Substitutions in a minibinder for a YcnI-like domain-containing protein

The target is a YcnI-like domain-containing protein from Aphanomyces astaci, and the sequence may cover just one domain of it.

Target sequence: MHLYHAVVALAVFAASSVSGHATLNPPVGAPNAYLVTSVRIGHSYPGASTKNVTVGIPTGITTVKPKQIDTWKVDFEYAEVNGTKAVTQVTWYGGDLPDDLFQDFGLQLKLADLPNGTVLYFPVTQFTVPNGTLAWTSIPDAAGKLADAAHPAPKLTVIKA

Starting minibinder: QRRPFDPTASAPENRQVFFEQLMMARSEREREEILREARRYKASIRSPRNRLLMQVLIDNFAQ

Folding the sequences together gives this model.
Amino acid sequence: MHLYHAVVALAVFAASSVSGHATLNPPVGAPNAYLVTSVRIGHSYPGASTKNVTVGIPTGITTVKPKQIDTWKVDFEYAEVNGTKAVTQVTWYGGDLPDDLFQDFGLQLKLADLPNGTVLYFPVTQFTVPNGTLAWTSIPDAAGKLADAAHPAPKLTVIKA
Amino acid sequence: QRRPFDPTASAPENRQVFFEQLMMARSEREREEILREARRYKASIRSPRNRLLMQVLIDNFAQ
Repeated sequence: MHLYHAVVALAVFAASSVSGHATLNPPVGAPNAYLVTSVRIGHSYPGASTKNVTVGIPTGITTVKPKQIDTWKVDFEYAEVNGTKAVTQVTWYGGDLPDDLFQDFGLQLKLADLPNGTVLYFPVTQFTVPNGTLAWTSIPDAAGKLADAAHPAPKLTVIKA
Repeated sequence: QRRPFDPTASAPENRQVFFEQLMMARSEREREEILREARRYKASIRSPRNRLLMQVLIDNFAQ
């Protein structure tokens, strides 16, 4: 019992050395409405810069316009849904975000006419130099459990206006 | 009431303070401490809508 608690404490401390969150602000949007929000990136690994921010766009978002951020460039990925192209990923690349600075990677979204209380997940991956990747991609399973509770995906909660 | 939020400030203003604190937290322990204070504050919110918005914030960081 005591050894297990010590191991848990050490694991918590190790996770603390890379702790933080990628999160949406604001984290709430109304059905069938436009929303301007941002992915707040507030941390990297200590001493590492974020060079690429990749954001997965869930089903339920009908329009995406990423913010122009100097000097970052933007790429889109698309998939066909019922004969119509839908944006499935937005990437900001070519920039430099040191660990001691933050940036709001802005998104203008249009939400579909979704039920009140719907939760949409926007998996975010930071590509860093050094260290490589920091992925905020854990989404709850059917039982509500996260495989990696230290790195949850940002979420947007649909709340009727 | 033991956290540095202003009880005379509006619920949106106080929610933003908690958001900034949670984004600046450097450890799981520090985040959990801020969440405890956020839950205490939420219990004091009279507006059902503002209480819901505070719960959404808490849920975003308590995962």

Every structure and outcome here comes from computational prediction, and no affinity has been measured.

Trial 1. What happens when the starting binder takes E28L + N60R, in its second and third helices?

Result: The pair ranks far lower, and the starting design remains the running best. Before the change, binder E28 only grazes target S19, while binder N60 rests against target K155. Afterwards the model cannot place the binder with confidence. Arginine would bring a positive charge close to that lysine, so repulsion is a plausible cause. Leucine also removes a charge at position 28, however, and the two effects cannot be separated.

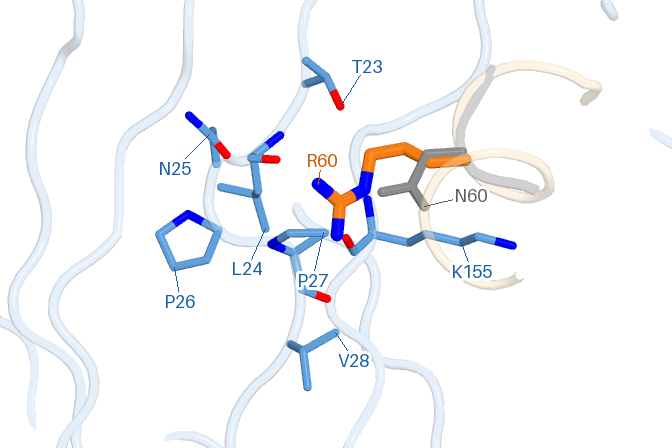
N60R is overlaid on the earlier design's pose near target P27, V28 and K155, with the old side chain in gray, the new one in orange and target residues in blue. Here and below, any dashes link polar atoms that lie close in one sampled model; some don't hold up in repeat predictions, and the text doesn't count them.

Trial 2. What does E28D, in the binder's second helix, do on its own?

Result: The ranking is essentially unchanged, and E28 stays. Aspartate keeps the negative charge on a side chain one carbon shorter, and it brushes target S19 just as glutamate does. With so little contact, the exact reach of this acid seems to matter little.

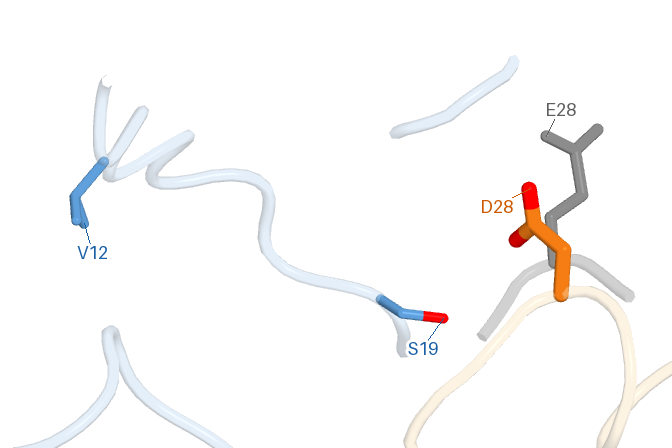
E28D is shown with target V12 and S19.

Trial 3. How does the binder respond to L53I in its third helix?

Result: The modelled interaction gets stronger, and this design becomes the running best. Leucine and isoleucine both lie against target V28. They are equal in size, but isoleucine branches closer to the backbone, which may suit this hydrophobic surface better. Contacts also change farther away: binder Q16 gains a hydrogen bond to target N25, while binder R26 and S27 lose their backbone hydrogen bonds to target S19. The benefit may therefore come from a small adjustment across the interface as well as from local fit.

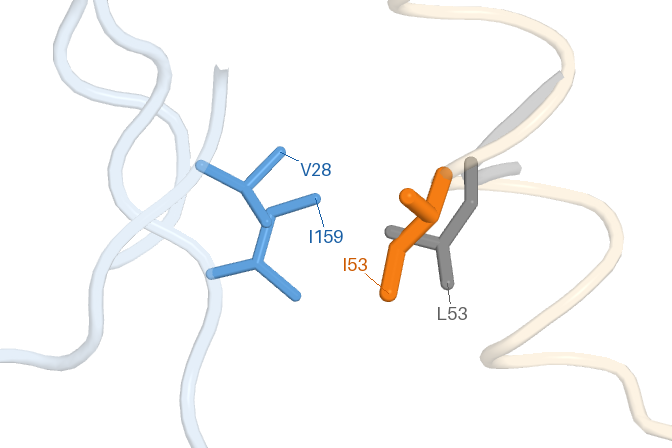
L53I is shown with target V28 and I159.

Trial 4. What follows from M23P + F61V, in the binder's first and third helices?

Result: This variant is much less likely to bind, by the model, and neither substitution is kept. Binder M23 lies against target R40 and makes a backbone hydrogen bond to target H43, whereas proline holds no lasting contact. Binder F61 covers target H21 and T23, but the smaller valine meets target F13 instead.

The binder shifts as a whole. Its L57 and N60 find target P27, and N60 bonds to the backbone of target L24, but its Q16 loses target N25 and its F19 leaves both N25 and R40. Proline tends to distort helices, and valine cannot fill the space of an aromatic ring, so either could be responsible.

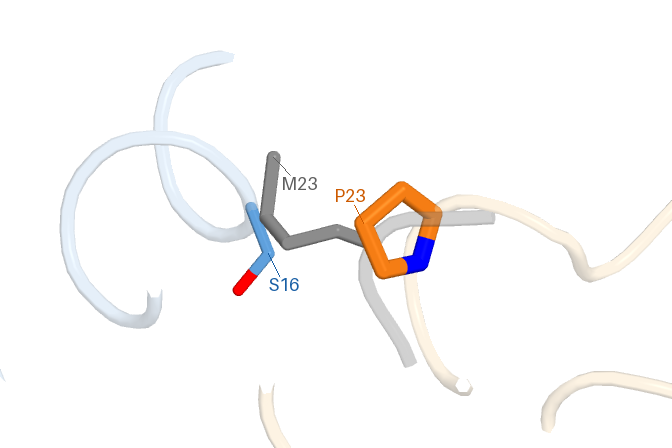
M23P is shown near target S16, with the old binder overlaid on the new pose.

Trial 5. Where does the design stand after E20D + R31L, in the binder's first and second helices?

Result: It is predicted to bind more weakly, so the running best is unchanged. Binder E20 forms a salt bridge with target R40, and the shorter aspartate preserves it. Binder R31 donates a hydrogen bond to the backbone of target V18 and lies along target H21. Leucine cannot make that bond and only just reaches H21, although binder M23 now contacts that histidine. The lost arginine contacts are the more visible explanation, but a less favorable salt bridge geometry could also contribute.

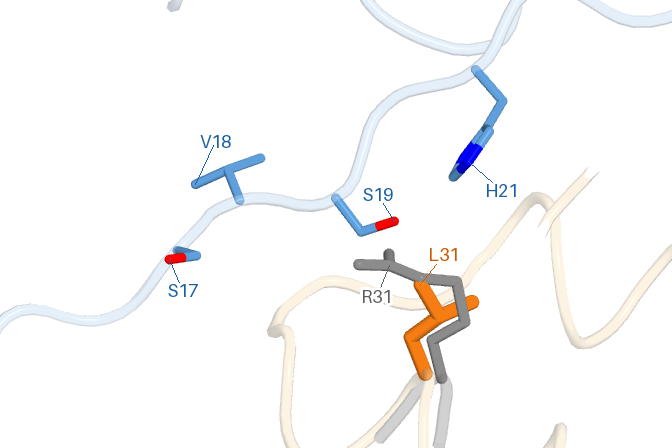
R31L is shown with target S17, V18, S19 and H21.

Trial 6. What is the effect of F19L + E28A, also in the first and second helices?

Result: The pair is predicted to impair binding severely and is discarded. In the running best, the ring of binder F19 sits against target N25 and R40, while binder E28 makes only glancing contact with target V18. The variant has no reliable docked position. Its contacts make F19L the stronger suspect, since a flat ring can stack against amide and guanidinium groups in a way leucine cannot. This pair alone does not settle the matter.

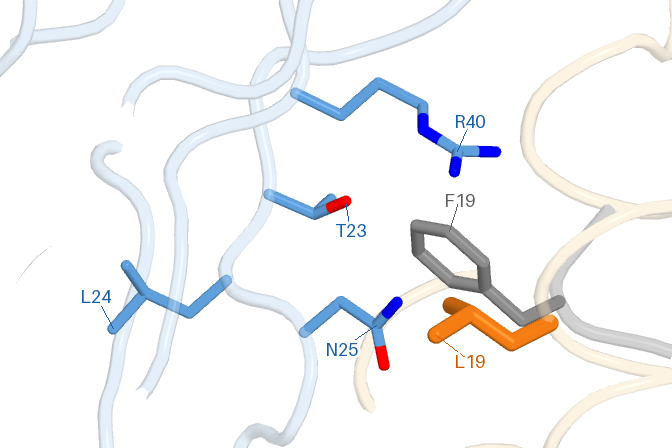
F19L is shown with target T23, L24, N25 and R40.

Trial 7. What comes of V56I in the binder's third helix?

Result: The design ranks about level with the running best, which keeps V56. Valine nestles against target P27, V28 and T157. Isoleucine retains all three and, with its extra carbon, also reaches target I159, while binder N60 loses touch with target K155. The site appears to accept either of these branched hydrophobic residues, and an added contact need not mean a better interface.

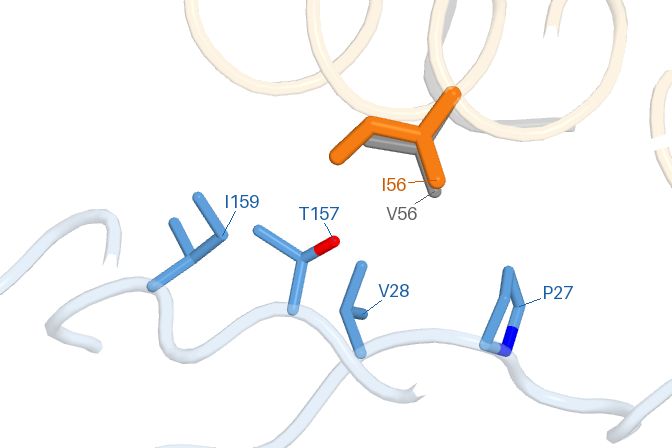
V56I is shown with target P27, V28, T157 and I159.

Trial 8. How does the binder fare with T8S + Q21A, in an early loop and the first helix?

Result: Predicted binding is much the same, and the substitutions are not carried forward. Neither position has a persistent contact with the target before or after. Serine keeps the hydroxyl of threonine, and alanine sits comfortably in a helix, so these changes probably leave the binding face undisturbed.

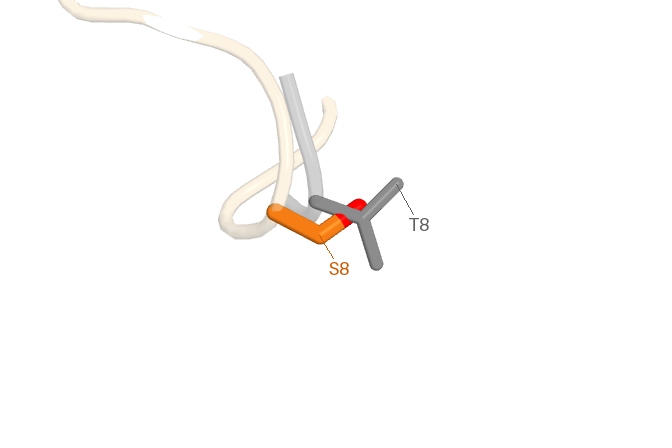
T8S is shown with no target residue near enough to be drawn.

Trial 9. What does the model make of R15D + E20Q, both in the binder's first helix?

Result: The modelled interaction gets much weaker, and the running best stays. Binder R15 has no stable contact with the target, while binder E20 pairs with target R40. The variant cannot be docked with confidence. Glutamine is close to glutamate in shape but lacks the charge needed for a salt bridge, which the aspartate in trial 5 retained. That points to a need for an acid here, though reversing the charge at position 15 could also disturb the binder or its approach to the target.

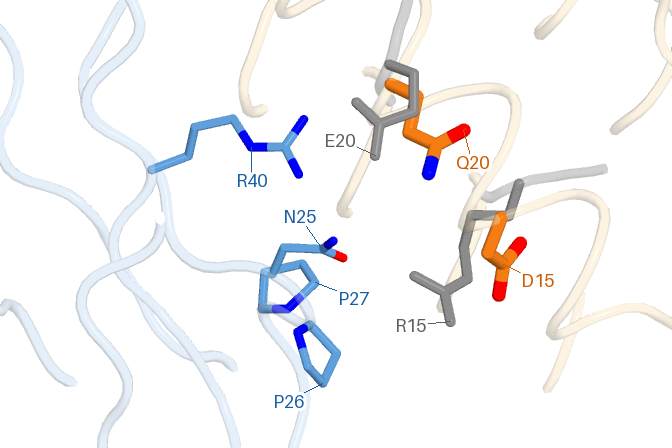
E20Q and R15D are shown with target N25, P26, P27 and R40.

Trial 10. What happens with F61Y + Q63L, in the third helix and the loop that ends the binder?

Result: The variant falls far down the ranking and is set aside. Binder F61 lies against target H21 and T23, and binder Q63 lightly touches target L146, A149 and P152. With both replaced, the model finds no dependable arrangement for the complex. Tyrosine adds a hydroxyl that needs room and a polar partner, and leucine makes the chain end more hydrophobic. The earlier contacts do not reveal which change matters more.

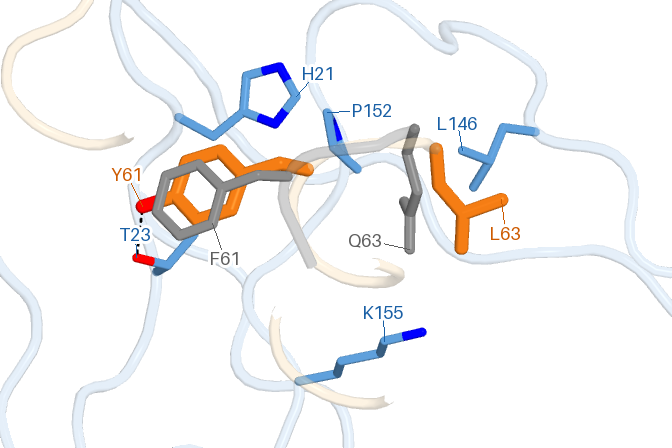
Q63L and F61Y are shown with target H21, T23, L146, P152 and K155.

Trial 11. What does F19L, in the binder's first helix, do without an accompanying substitution?

Result: By the model, the binder becomes far less likely to bind, so F19 is retained. As in trial 6, a complex with phenylalanine against target N25 and R40 gives way to one that cannot be confidently placed. F19L is thus enough for a large loss without E28A. Hydrophobicity alone seems insufficient here, and the breadth and flatness of the ring probably matter.

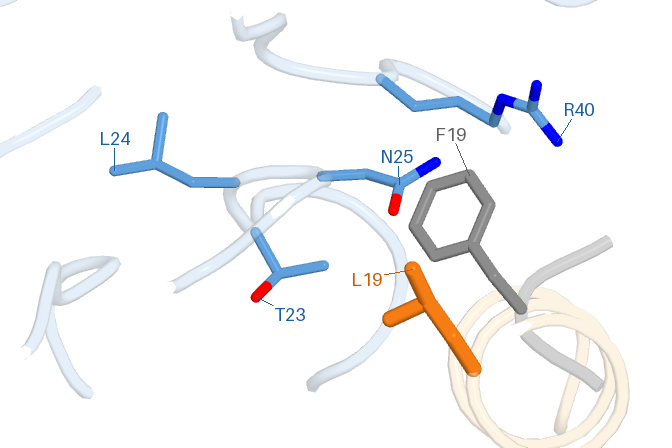
F19L is shown beside target T23, L24, N25 and R40.

Trial 12. How does L22H + L57Y, in the binder's first and third helices, compare with the running best?

Result: The pair is predicted to improve binding, and both substitutions join I53 in a new running best. Neither leucine holds a regular contact with the target. Histidine now skims target S19, and tyrosine reaches target P27, while binder R31 and F61 give up their packing against target H21. Aromatic rings often sit well against proline, so Y57 offers a plausible source of the gain. The two substitutions arrive together, though, and neither can take sole credit.

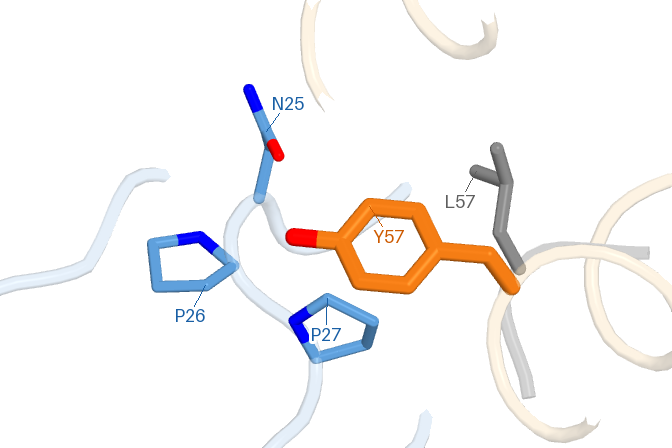
L57Y is shown with target N25, P26 and P27.

Trial 13. What is the outcome of M23F + L52A, again in the first and third helices?

Result: The binder is predicted to bind more tightly, and the running best takes both substitutions. Methionine at binder position 23 contacts target R40, whereas phenylalanine keeps that contact and extends to target G42 and F102. Glycine leaves room for a ring to approach, and F102 supplies an aromatic neighbor. Meanwhile, shrinking binder L52 to alanine reduces its packing on target I159 to a light touch. The wider coverage by F23 is the likelier benefit, but L52A is not tested separately.

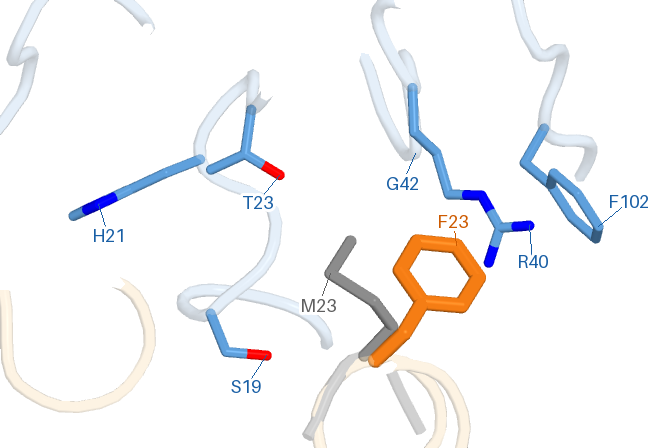
M23F is shown with target S19, H21, T23, R40, G42 and F102.

Trial 14. What results from F19I + Q63M, in the binder's first helix and terminal loop?

Result: The ranking drops sharply, and neither change is adopted. Binder F19 rests on target N25 and R40, and binder Q63 on target P152, but the variant has no trustworthy placement. Isoleucine, like leucine, lacks a ring, so the loss fits the earlier trials at position 19. An additional cost from methionine at the chain end cannot be excluded.

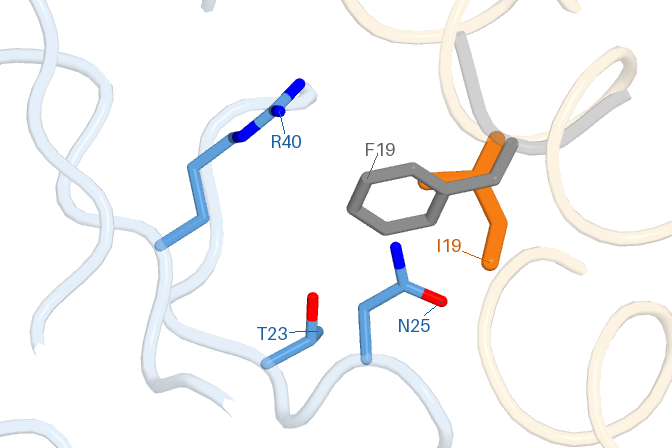
F19I is overlaid on the earlier design's pose with target T23, N25 and R40.

Trial 15. How does the design respond to F23M + V56M, in its first and third helices?

Result: Modelled binding becomes far weaker, and the running best keeps F23 and V56. Returning binder position 23 to methionine preserves contact with target R40 but gives up target G42 and F102. Methionine at binder position 56 still meets target V28 and T157 but loses target P27. Its long, flexible chain may fit less snugly than valine or isoleucine.

Elsewhere, binder I53 leaves target I159 and binder Q63 leaves target P152, while binder N60 and F61 pick up target P27 and T23, respectively. Both substitutions remove packing, so they may share the cost.

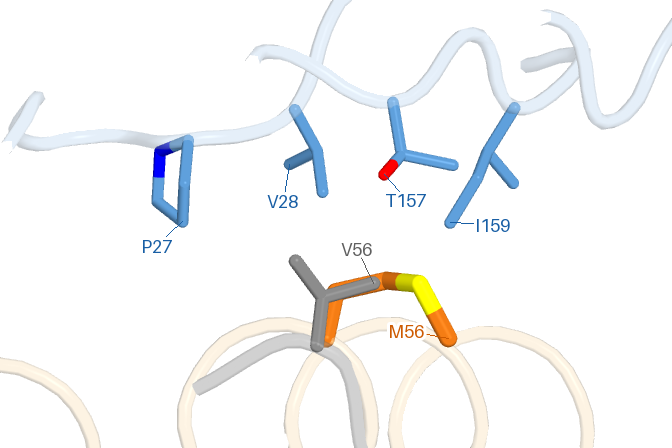
V56M is shown with target P27, V28, T157 and I159.

Trial 16. What does F19Y + F23L do to the binder's first helix?

Result: The design ranks lower and is not kept. Tyrosine at binder position 19 stays against target N25 but loses target R40. Leucine at binder position 23 holds R40 but reaches neither target G42 nor F102, much like methionine. The drop is smaller than in the trials that put leucine or isoleucine at position 19, which suggests that keeping a ring there helps. How much the added hydroxyl costs is unclear, since position 23 changes too.

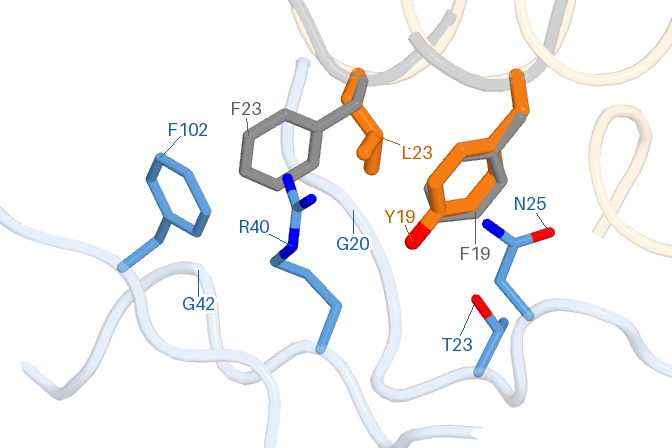
F19Y and F23L are shown with target G20, T23, N25, R40, G42 and F102.

Trial 17. What happens with H22T alone, in the binder's first helix?

Result: The substitution is predicted to impair binding, so H22 stays. Neither histidine nor threonine maintains a contact with the target in this comparison, and the contacts do not explain the loss. Threonine branches near the backbone and is generally less favorable in helices, so it might unsettle the helix that presents F19, E20 and F23.

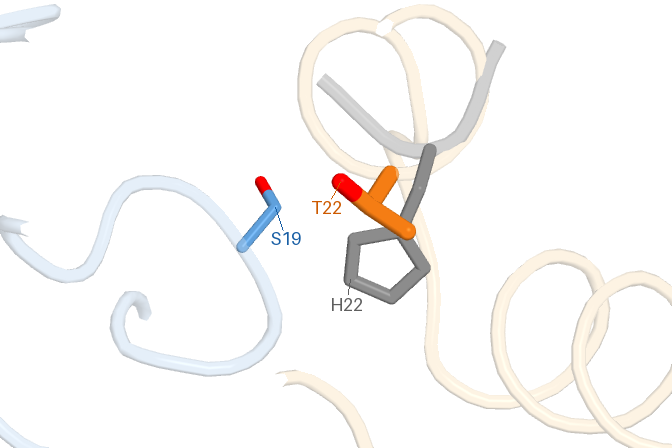
H22T is shown with target S19.

The best design overall is the one from trial 13, carrying L22H + M23F + L52A + L53I + L57Y. It ranks far higher than the starting binder, and its interface is predicted with confidence.

Final minibinder: QRRPFDPTASAPENRQVFFEQHFMARSEREREEILREARRYKASIRSPRNRAIMQVYIDNFAQ

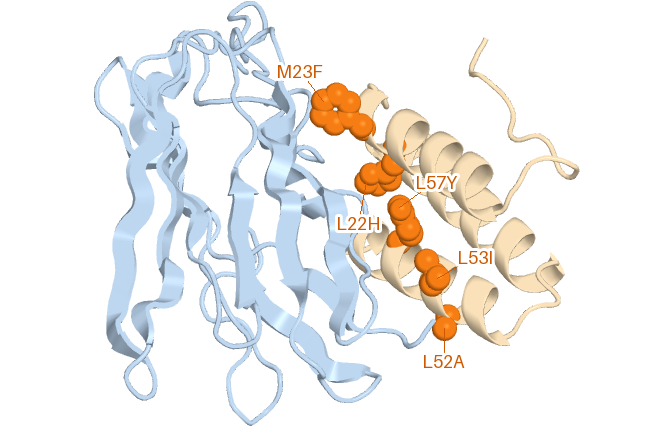
The final complex is shown with the target in pale blue, the binder in pale orange and the side chains that differ from the start as orange spheres.

For this target, the predictions favor a first helix that gathers two aromatic rings and an acid around target R40. Binder F19 covers target N25 and R40, binder F23 spans target R40, G42 and F102, and binder E20 supplies the salt bridge. Binder Q16 adds a hydrogen bond to target N25. The clearest evidence is for the ring at position 19, while the support for F23 and E20 comes from paired substitutions.

On the third helix, the predictions favor compact, branched hydrophobic side chains: isoleucine at binder position 53 against target V28 and I159, and valine or isoleucine at position 56 against target P27, V28 and T157. Binder Y57 lies on target P27 and, in the final model, also hydrogen bonds to target N25, while a small alanine is accommodated at binder position 52. Around the edges, binder R31 hydrogen bonds to target S19, binder R49 bonds to the backbone of target K160 and rests on A161, and binder Q63 lies against target P152.

The predictions argue against an aliphatic residue at binder position 19 and against threonine at position 22. With less certainty, because these changes come in pairs, they also disfavor proline, methionine or leucine at 23, loss of the charge at 20, leucine at 31, methionine at 56, arginine at 60, and replacement of F61 or Q63. The modest changes tried at binder positions 8 and 21, and aspartate at 28, make little predicted difference.